Designing a minibinder against a glyoxalase superfamily protein

Our target is a Glyoxalase/Bleomycin resistance protein/Dioxygenase superfamily protein from Bacteroidota, with this sequence: MYTAKHLSPMIPSYNIKETIDFFISTLSFTAYMNEPGYAILLKDSHMVHILNAGADIGEMEFYLEIDNIDNLWDEIKDKLTGIKVREPFDREYGMREMHIIVPQTKTLLFVGSPSPKLPAP

We start from this 68-residue minibinder: SSLFVGDYSPEEKIRQLRIAVSLLEARRARLKQRLREAGGNSPDLIRQIAETEALIARFIAAIEELSQ

Co-folded model of the target and the binder:
Amino acid sequence: MYTAKHLSPMIPSYNIKETIDFFISTLSFTAYMNEPGYAILLKDSHMVHILNAGADIGEMEFYLEIDNIDNLWDEIKDKLTGIKVREPFDREYGMREMHIIVPQTKTLLFVGSPSPKLPAP
Amino acid sequence: SSLFVGDYSPEEKIRQLRIAVSLLEARRARLKQRLREAGGNSPDLIRQIAETEALIARFIAAIEELSQ
């Protein structure tokens, strides 16, 4: 038996400054630690690590569940110019979510909240 | 000292630095394996290994400073 205390993805980046700027300016994360080539960013109790990784980086995906995806979309949609994004849509598993290619990475970020439109079976 | 933004306990800082070092050491091992597979002749991999080692050394020094 154990208690999970924290779970933190590490995101390799071609250009760490641009990746950090996205998390801070678009997703309202704050800097916990910011060292040239390595950063830890914080939103509420959730941390992400960002590493300057050069040209050969692997693909990854992770999910950020939030309280209201449509409120976030309305707040940030004008900040996503030039960023590869799929606007909020309803998924078959009961989430409404958007998908963002995190700038300067091979990371696909899912951001979602429970869909208000799902009927009871 | 100036690695962190905001007021955090030395214990919190040390914990995060140890996590970062562990992740960086795993990355260093993977980069060294890629360099062996490339026959030792990849300026990009050599540079990435050196940068990773510099971060590890810097974070270990920070842990030592915070532990005093």

The site lies mostly on the target's strands. These offer aromatic and nonpolar side chains, including Met10, Tyr32, Met33, Tyr38, Met47 and Leu51, alongside polar His49 and acidic Glu35. Loops contribute His6, Ser8, Gly37, Ala53, Gly54 and Asp56. The binder has an N-terminal loop followed by two helices, and at the outset it cannot be placed on the target with confidence.

All the structures and binding effects we discuss are computed rather than measured. Each round edits the best design so far, which we call the parent sequence, and is judged against it.

Round 1. We begin with L3D and F4V in the binder's N-terminal loop and Q16M in its first helix. The modelled interaction gets weaker. The loop loses nonpolar bulk and the helix loses a polar amide, but neither design has a dependable position on the target, so contacts cannot tell us why.

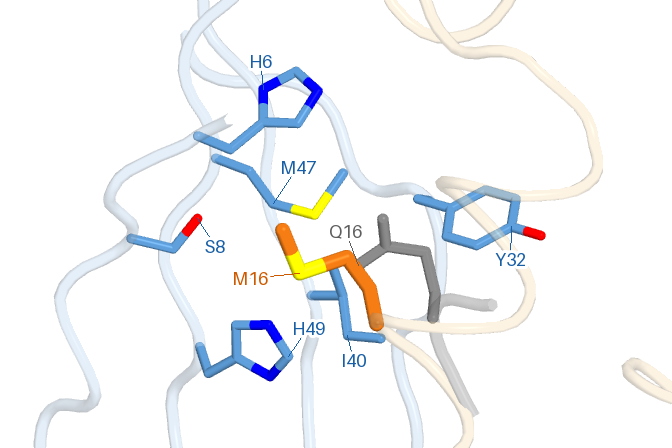
Q16M is shown with the old side chain in gray, the new one in orange, and target residues His6, Ser8, Tyr32, Ile40, Met47 and His49 in blue. Only one of the repeated predictions is pictured each time, with dashes for its possible hydrogen bonds; the discussion ignores those that don't recur across predictions.

Round 2. Next come Y8L in the loop and Q16Y and I19T in the first helix, a combination the calculation disfavors. An aromatic ring leaves position 8, another arrives at 16, and position 19 becomes smaller and more polar. The binder's placement remains too uncertain to interpret.

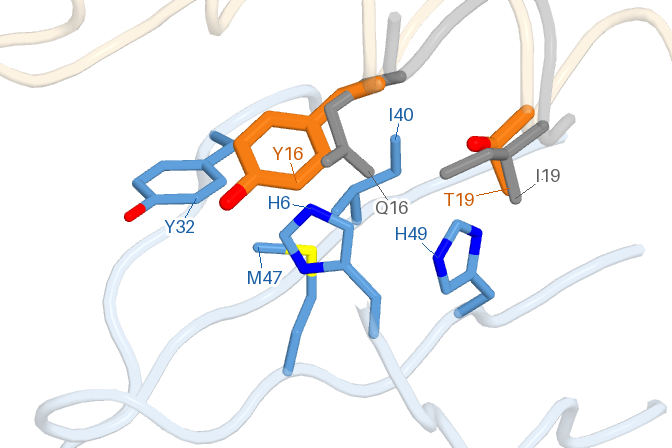
Q16Y and I19T appear with target residues His6, Tyr32, Ile40, Met47 and His49.

Round 3. With A20Y and L23V in the first helix and L55M in the second, computed binding goes down. These edits reshape the nonpolar surface of both helices, again without a reliable complex to inspect. The starting design is still our parent sequence.

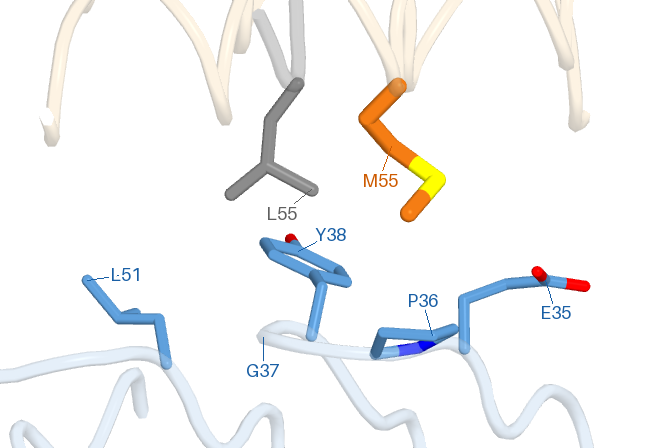
L55M is seen near target residues Glu35, Pro36, Gly37, Tyr38 and Leu51.

Round 4. S42D, in the loop between the helices, and R58K, in the second helix, are together predicted to strengthen binding. The binder now settles into a well-defined position. Its Lys58 forms a salt bridge with the target's Glu35, while Asp42 makes no lasting contact. It is tempting to credit the salt bridge, but the edits arrive together and we cannot separate them. Both are carried forward.

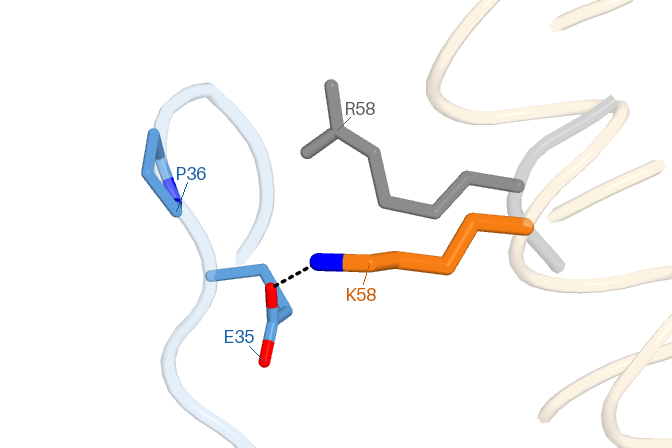
R58K is drawn beside the target's Glu35 and Pro36.

Round 5. We make a single edit in the first helix, L23Y, and the modelled interaction gets stronger. The old leucine rests against the target's Met10. Tyrosine keeps that contact, adds packing against His49 and forms a hydrogen bond to the backbone of Ser8. This spot seems to suit a ring that covers more surface and ends in a polar group. Tyr23 joins the parent sequence.

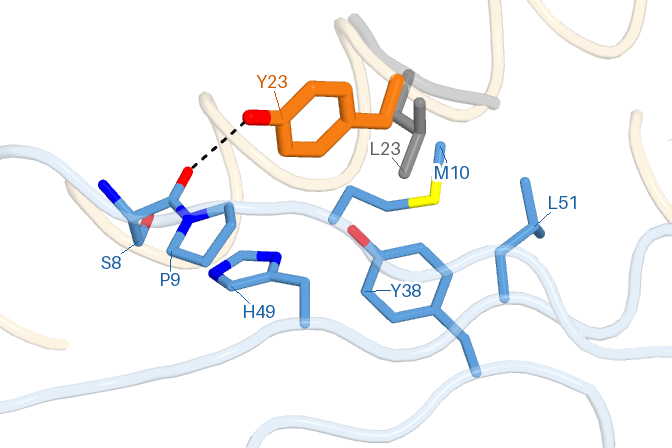
L23Y is shown among target residues Ser8, Pro9, Met10, Tyr38, His49 and Leu51.

Round 6. L55E, in the second helix, is predicted to weaken binding. The binder's Leu55 lies against the target's Gly37, whereas glutamate only grazes Glu35, Gly37 and Tyr38. Glycine leaves the backbone open to close packing, and trading that fit for a charge near an acidic residue is probably costly. We keep leucine.

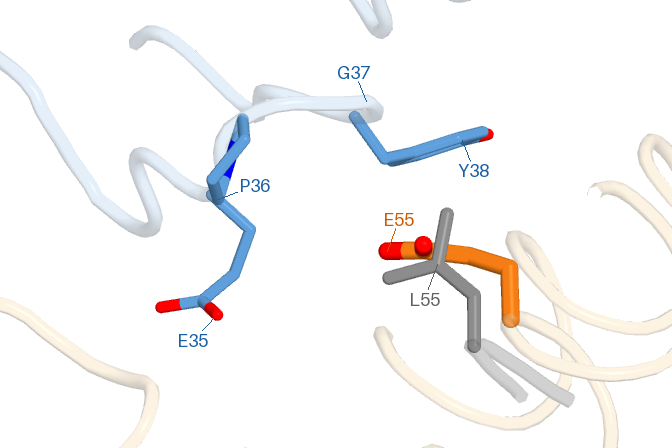
L55E appears with the target's Glu35, Pro36, Gly37 and Tyr38.

Round 7. Back in the first helix, we try R27L, and computed binding goes up. Arginine packs against the target's Leu51 and Ala53 and hydrogen-bonds to the backbone of Asn52 and Ala53. Leucine retains the packing, and the binder's Gln48 takes over the bonds to that backbone. Plausibly, leucine covers this nonpolar patch without the cost of drawing a charge out of water. Leu27 is carried forward.

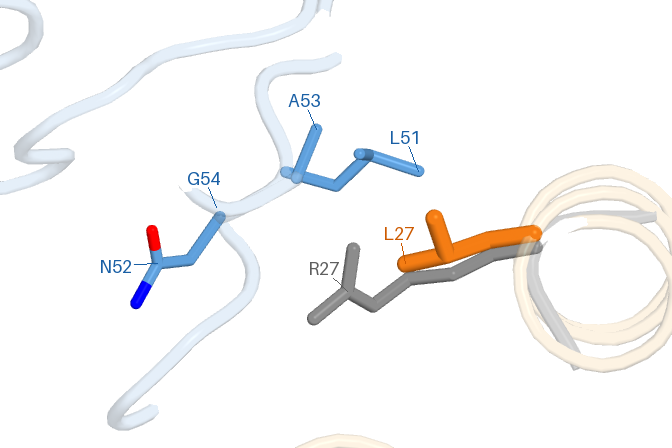
R27L is drawn with target residues Leu51, Asn52, Ala53 and Gly54.

Round 8. Combining Y8W, R15D and K58H makes the modelled interaction much weaker. Locally, little looks amiss. Trp8 adds the target's Leu42 to its Tyr32 contact, Asp15 stays against His6 and gains a hydrogen bond to it, and His58 replaces the Glu35 salt bridge with a hydrogen bond. Elsewhere, despite some new packing, the binder's Tyr23 loses Ser8 and His49, and its Leu27 loses Leu51. That disturbance may explain the drop, though we cannot assign it to one edit.

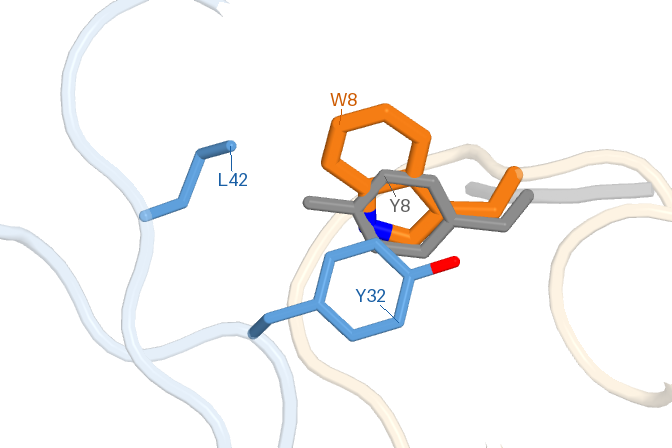
Y8W is shown next to the target's Tyr32 and Leu42.

Round 9. Y8F and Q48N together leave computed binding about where it is. Phe8 keeps the target's Tyr32 and also reaches Leu42. The shorter Asn48 gives up the hydrogen bonds to the backbone of Asn52 and Ala53. Meanwhile, the binder's Arg30 gains a bond to the Asp56 backbone, and its Val5 slips off Ala31. Either gains and losses balance or these contacts count for little, and the parent sequence stands.

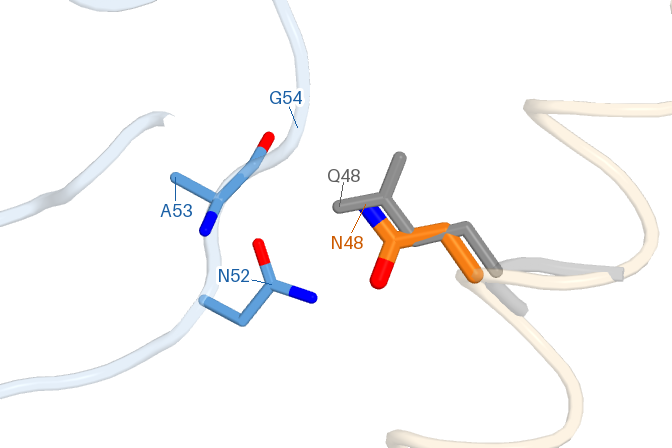
Q48N appears beside target residues Asn52, Ala53 and Gly54.

Round 10. V5E, in the N-terminal loop, makes no appreciable difference to the modelled interaction. Both residues pack against the target's Ala31 and share a backbone-to-backbone hydrogen bond with Tyr32, and glutamate also leans on Tyr32. A main-chain bond needs no particular side chain, which may explain the tolerance. The edit is not kept in this round.

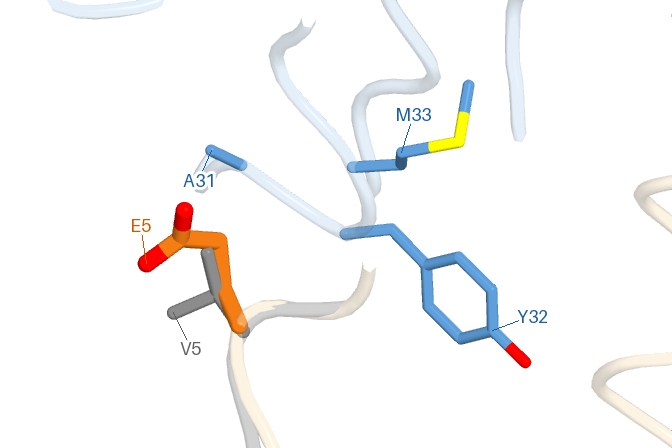
V5E is seen along the target's Ala31, Tyr32 and Met33.

Round 11. Now we reverse a charge with K58E, and computed binding is essentially unchanged. The salt bridge to the target's Glu35 gives way to like charges sitting close together, so the contacts would suggest a penalty. Perhaps water screens this pair. We keep Lys58, but we have reason to doubt that its salt bridge explains round 4.

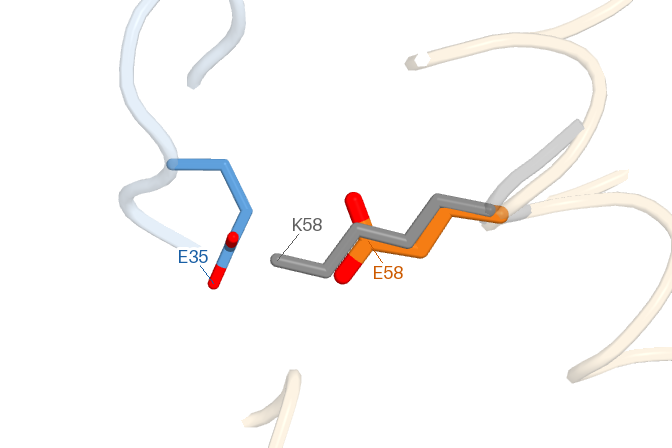
K58E is drawn with the target's Glu35.

Round 12. L3E, near the binder's N-terminus, is disfavored by the calculation. Leucine packs against the target's Met33 and Glu35, while glutamate offers only a hydrogen bond from its own backbone to Glu35. Farther away, the binder's Gln48 loses its bonds to the Asn52 and Ala53 backbone. Since a similar loss is tolerated in round 9, the missing nonpolar packing is the likelier cause. Leu3 stays.

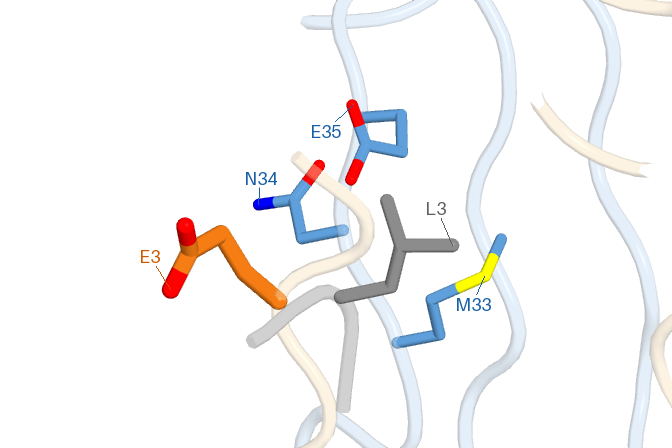
L3E is shown with target residues Met33, Asn34 and Glu35.

Round 13. We pair A20V with Y23M in the first helix, and computed binding goes down sharply. In the parent sequence, Ala20 sits against the target's Tyr38, and Tyr23 engages Ser8, Met10 and His49. After the edits, the binder can no longer be placed reliably. Branched valine may crowd a tight spot, and methionine lacks both ring and hydroxyl, so either edit or both could be responsible.

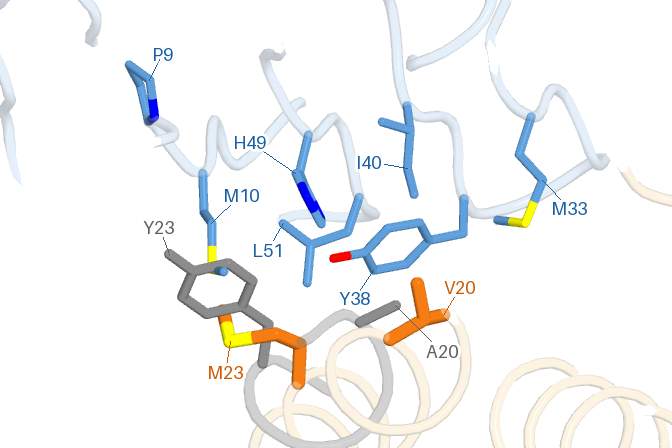
A20V and Y23M appear among target residues including Met10, Met33, Tyr38 and His49.

Round 14. V5E returns, now with K13N and Q48M, and the calculation favors the set. Where Lys13 hardly reaches the target's Tyr32, Asn13 hydrogen-bonds to it through both side chain and backbone. The binder's Glu5 and Glu12 now pack against that tyrosine as well. In the second helix, Met48 exchanges glutamine's hydrogen bonds for packing against the target's Ala53 and Gly54. V5E alone is neutral, so the gain probably involves K13N, Q48M or both. All three enter the parent sequence.

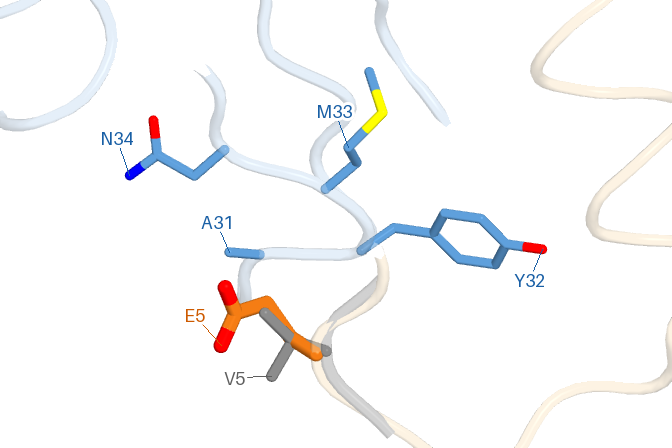
V5E is drawn beside the target's Ala31, Tyr32, Met33 and Asn34.

Round 15. E12D, Q16I and L31F, all in the first helix, are predicted to weaken binding greatly. The shorter Asp12 scarcely reaches the target's Tyr32. Ile16 packs against His6, Tyr32, Ile40 and Met47, but cannot reproduce glutamine's hydrogen bonds to His6 and His49. Phe31 settles onto Ala53 as the binder's Met48 leaves it. The binder's Phe4 also loses Met33, and Asn13 loses its backbone bond to Tyr32. Extra nonpolar surface apparently cannot make up for these losses, and we keep none of the edits.

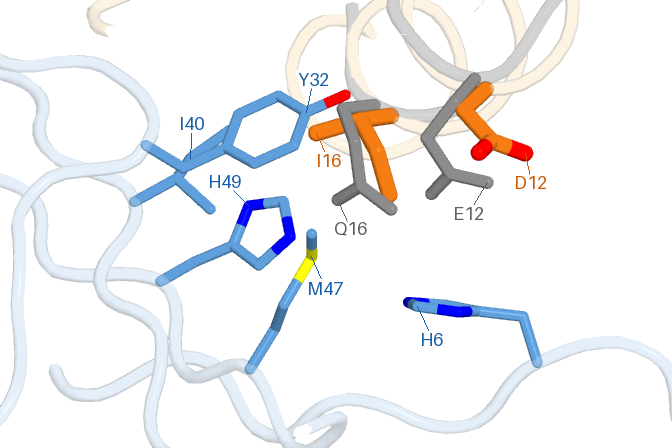
Q16I and E12D are shown with target residues His6, Tyr32, Ile40, Met47 and His49.

Round 16. With F4I, E5T and N13S, the modelled interaction gets weaker. Phe4 spans the target's Tyr32 and Met33, but isoleucine reaches only Tyr32. Thr5 keeps the main-chain pairing while swapping its packing for hydrogen bonds to the Ala31 and Tyr32 backbone, and Ser13 preserves asparagine's bonds to Tyr32. Nearby, the binder's Tyr8 gains Leu42, and its Ile19 moves from His6 to Ser8. Thinner packing along the target strand is a reasonable explanation, though no edit is isolated. The parent sequence stands.

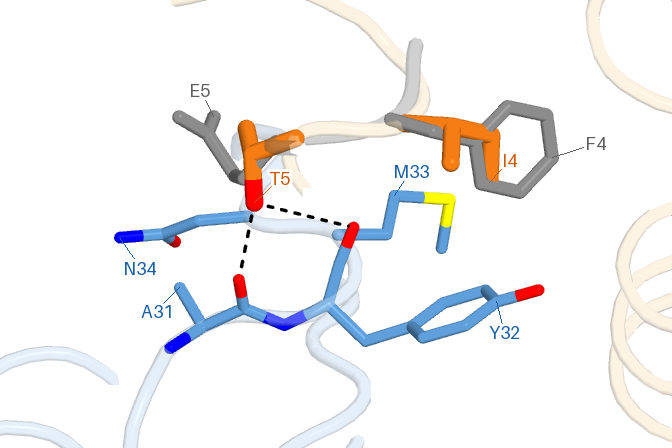
F4I and E5T appear along the target's Ala31, Tyr32, Met33 and Asn34.

Round 17. Y8W with E12M is strongly disfavored by the calculation. Both original residues lie against the target's Tyr32, whereas Trp8 meets Met47 and Met12 meets His6, and the whole binder shifts. Its first helix picks up contacts with Tyr32 and Ser8, but its Leu3 loses Met33 and Glu35, and its Phe4 loses Tyr32. The new arrangement seems to sacrifice the loop's hold on the strand, and neither edit is kept.

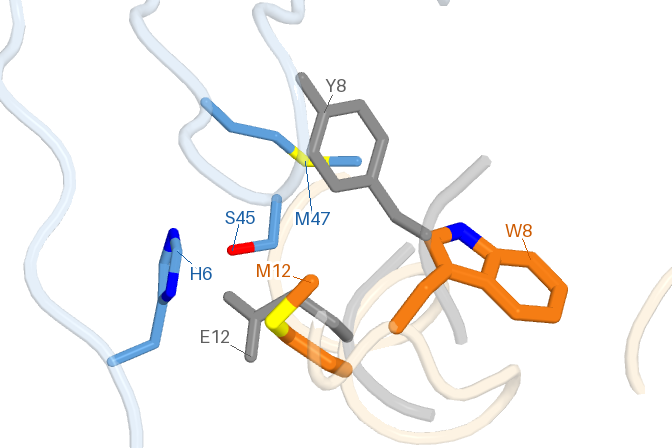
Y8W and E12M are shown with target residues His6, Ser45 and Met47, with the old binder laid onto the new pose.

The best design is therefore the one from round 14, carrying V5E, K13N, L23Y, R27L, S42D, Q48M and R58K. Its predicted binding is far stronger than that of the starting design, and its interface is modelled with confidence.

Here is its sequence: SSLFEGDYSPEENIRQLRIAVSYLEALRARLKQRLREAGGNDPDLIRMIAETEALIAKFIAAIEELSQ

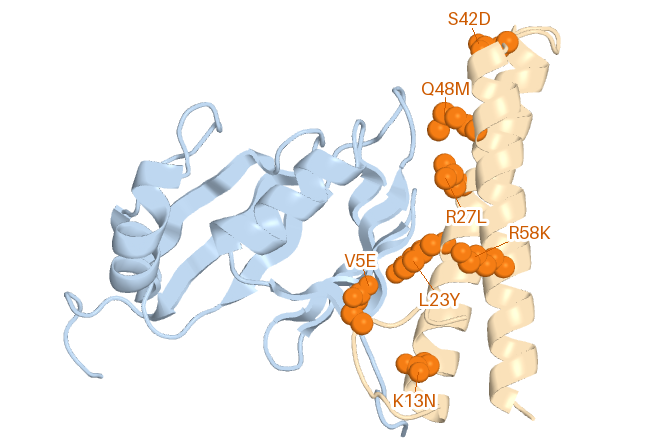
The whole final complex shows the target in pale blue and the binder in pale orange, with side chains that differ from the start as orange spheres.

So what does this target want from a binder? The predictions favor a first helix with tyrosine at 23, reaching the target's Ser8, Met10 and His49, and leucine at 27, covering Leu51 and Ala53. They also prefer leucine to glutamate at binder positions 3 and 55, on either side of the target's Glu35 in sequence, against Met33 and Gly37. Single edits support each of these choices.

With less certainty, because the edits come in groups, the predictions favor surrounding the target's Tyr32 with aromatic residues at binder positions 4 and 8, a main-chain bond at 5, glutamate at 12 and a small hydrogen-bonding residue at 13. They likewise favor glutamine at 16 for the target's His6 and His49, alanine at 20 against Tyr38, and methionine at 48 against Ala53 and Gly54. Charge at 58 seems to matter little. What they suggest avoiding is tryptophan at 8, a nonpolar or aromatic replacement at 16, and combinations that pull Tyr23 or the N-terminal loop away from the target.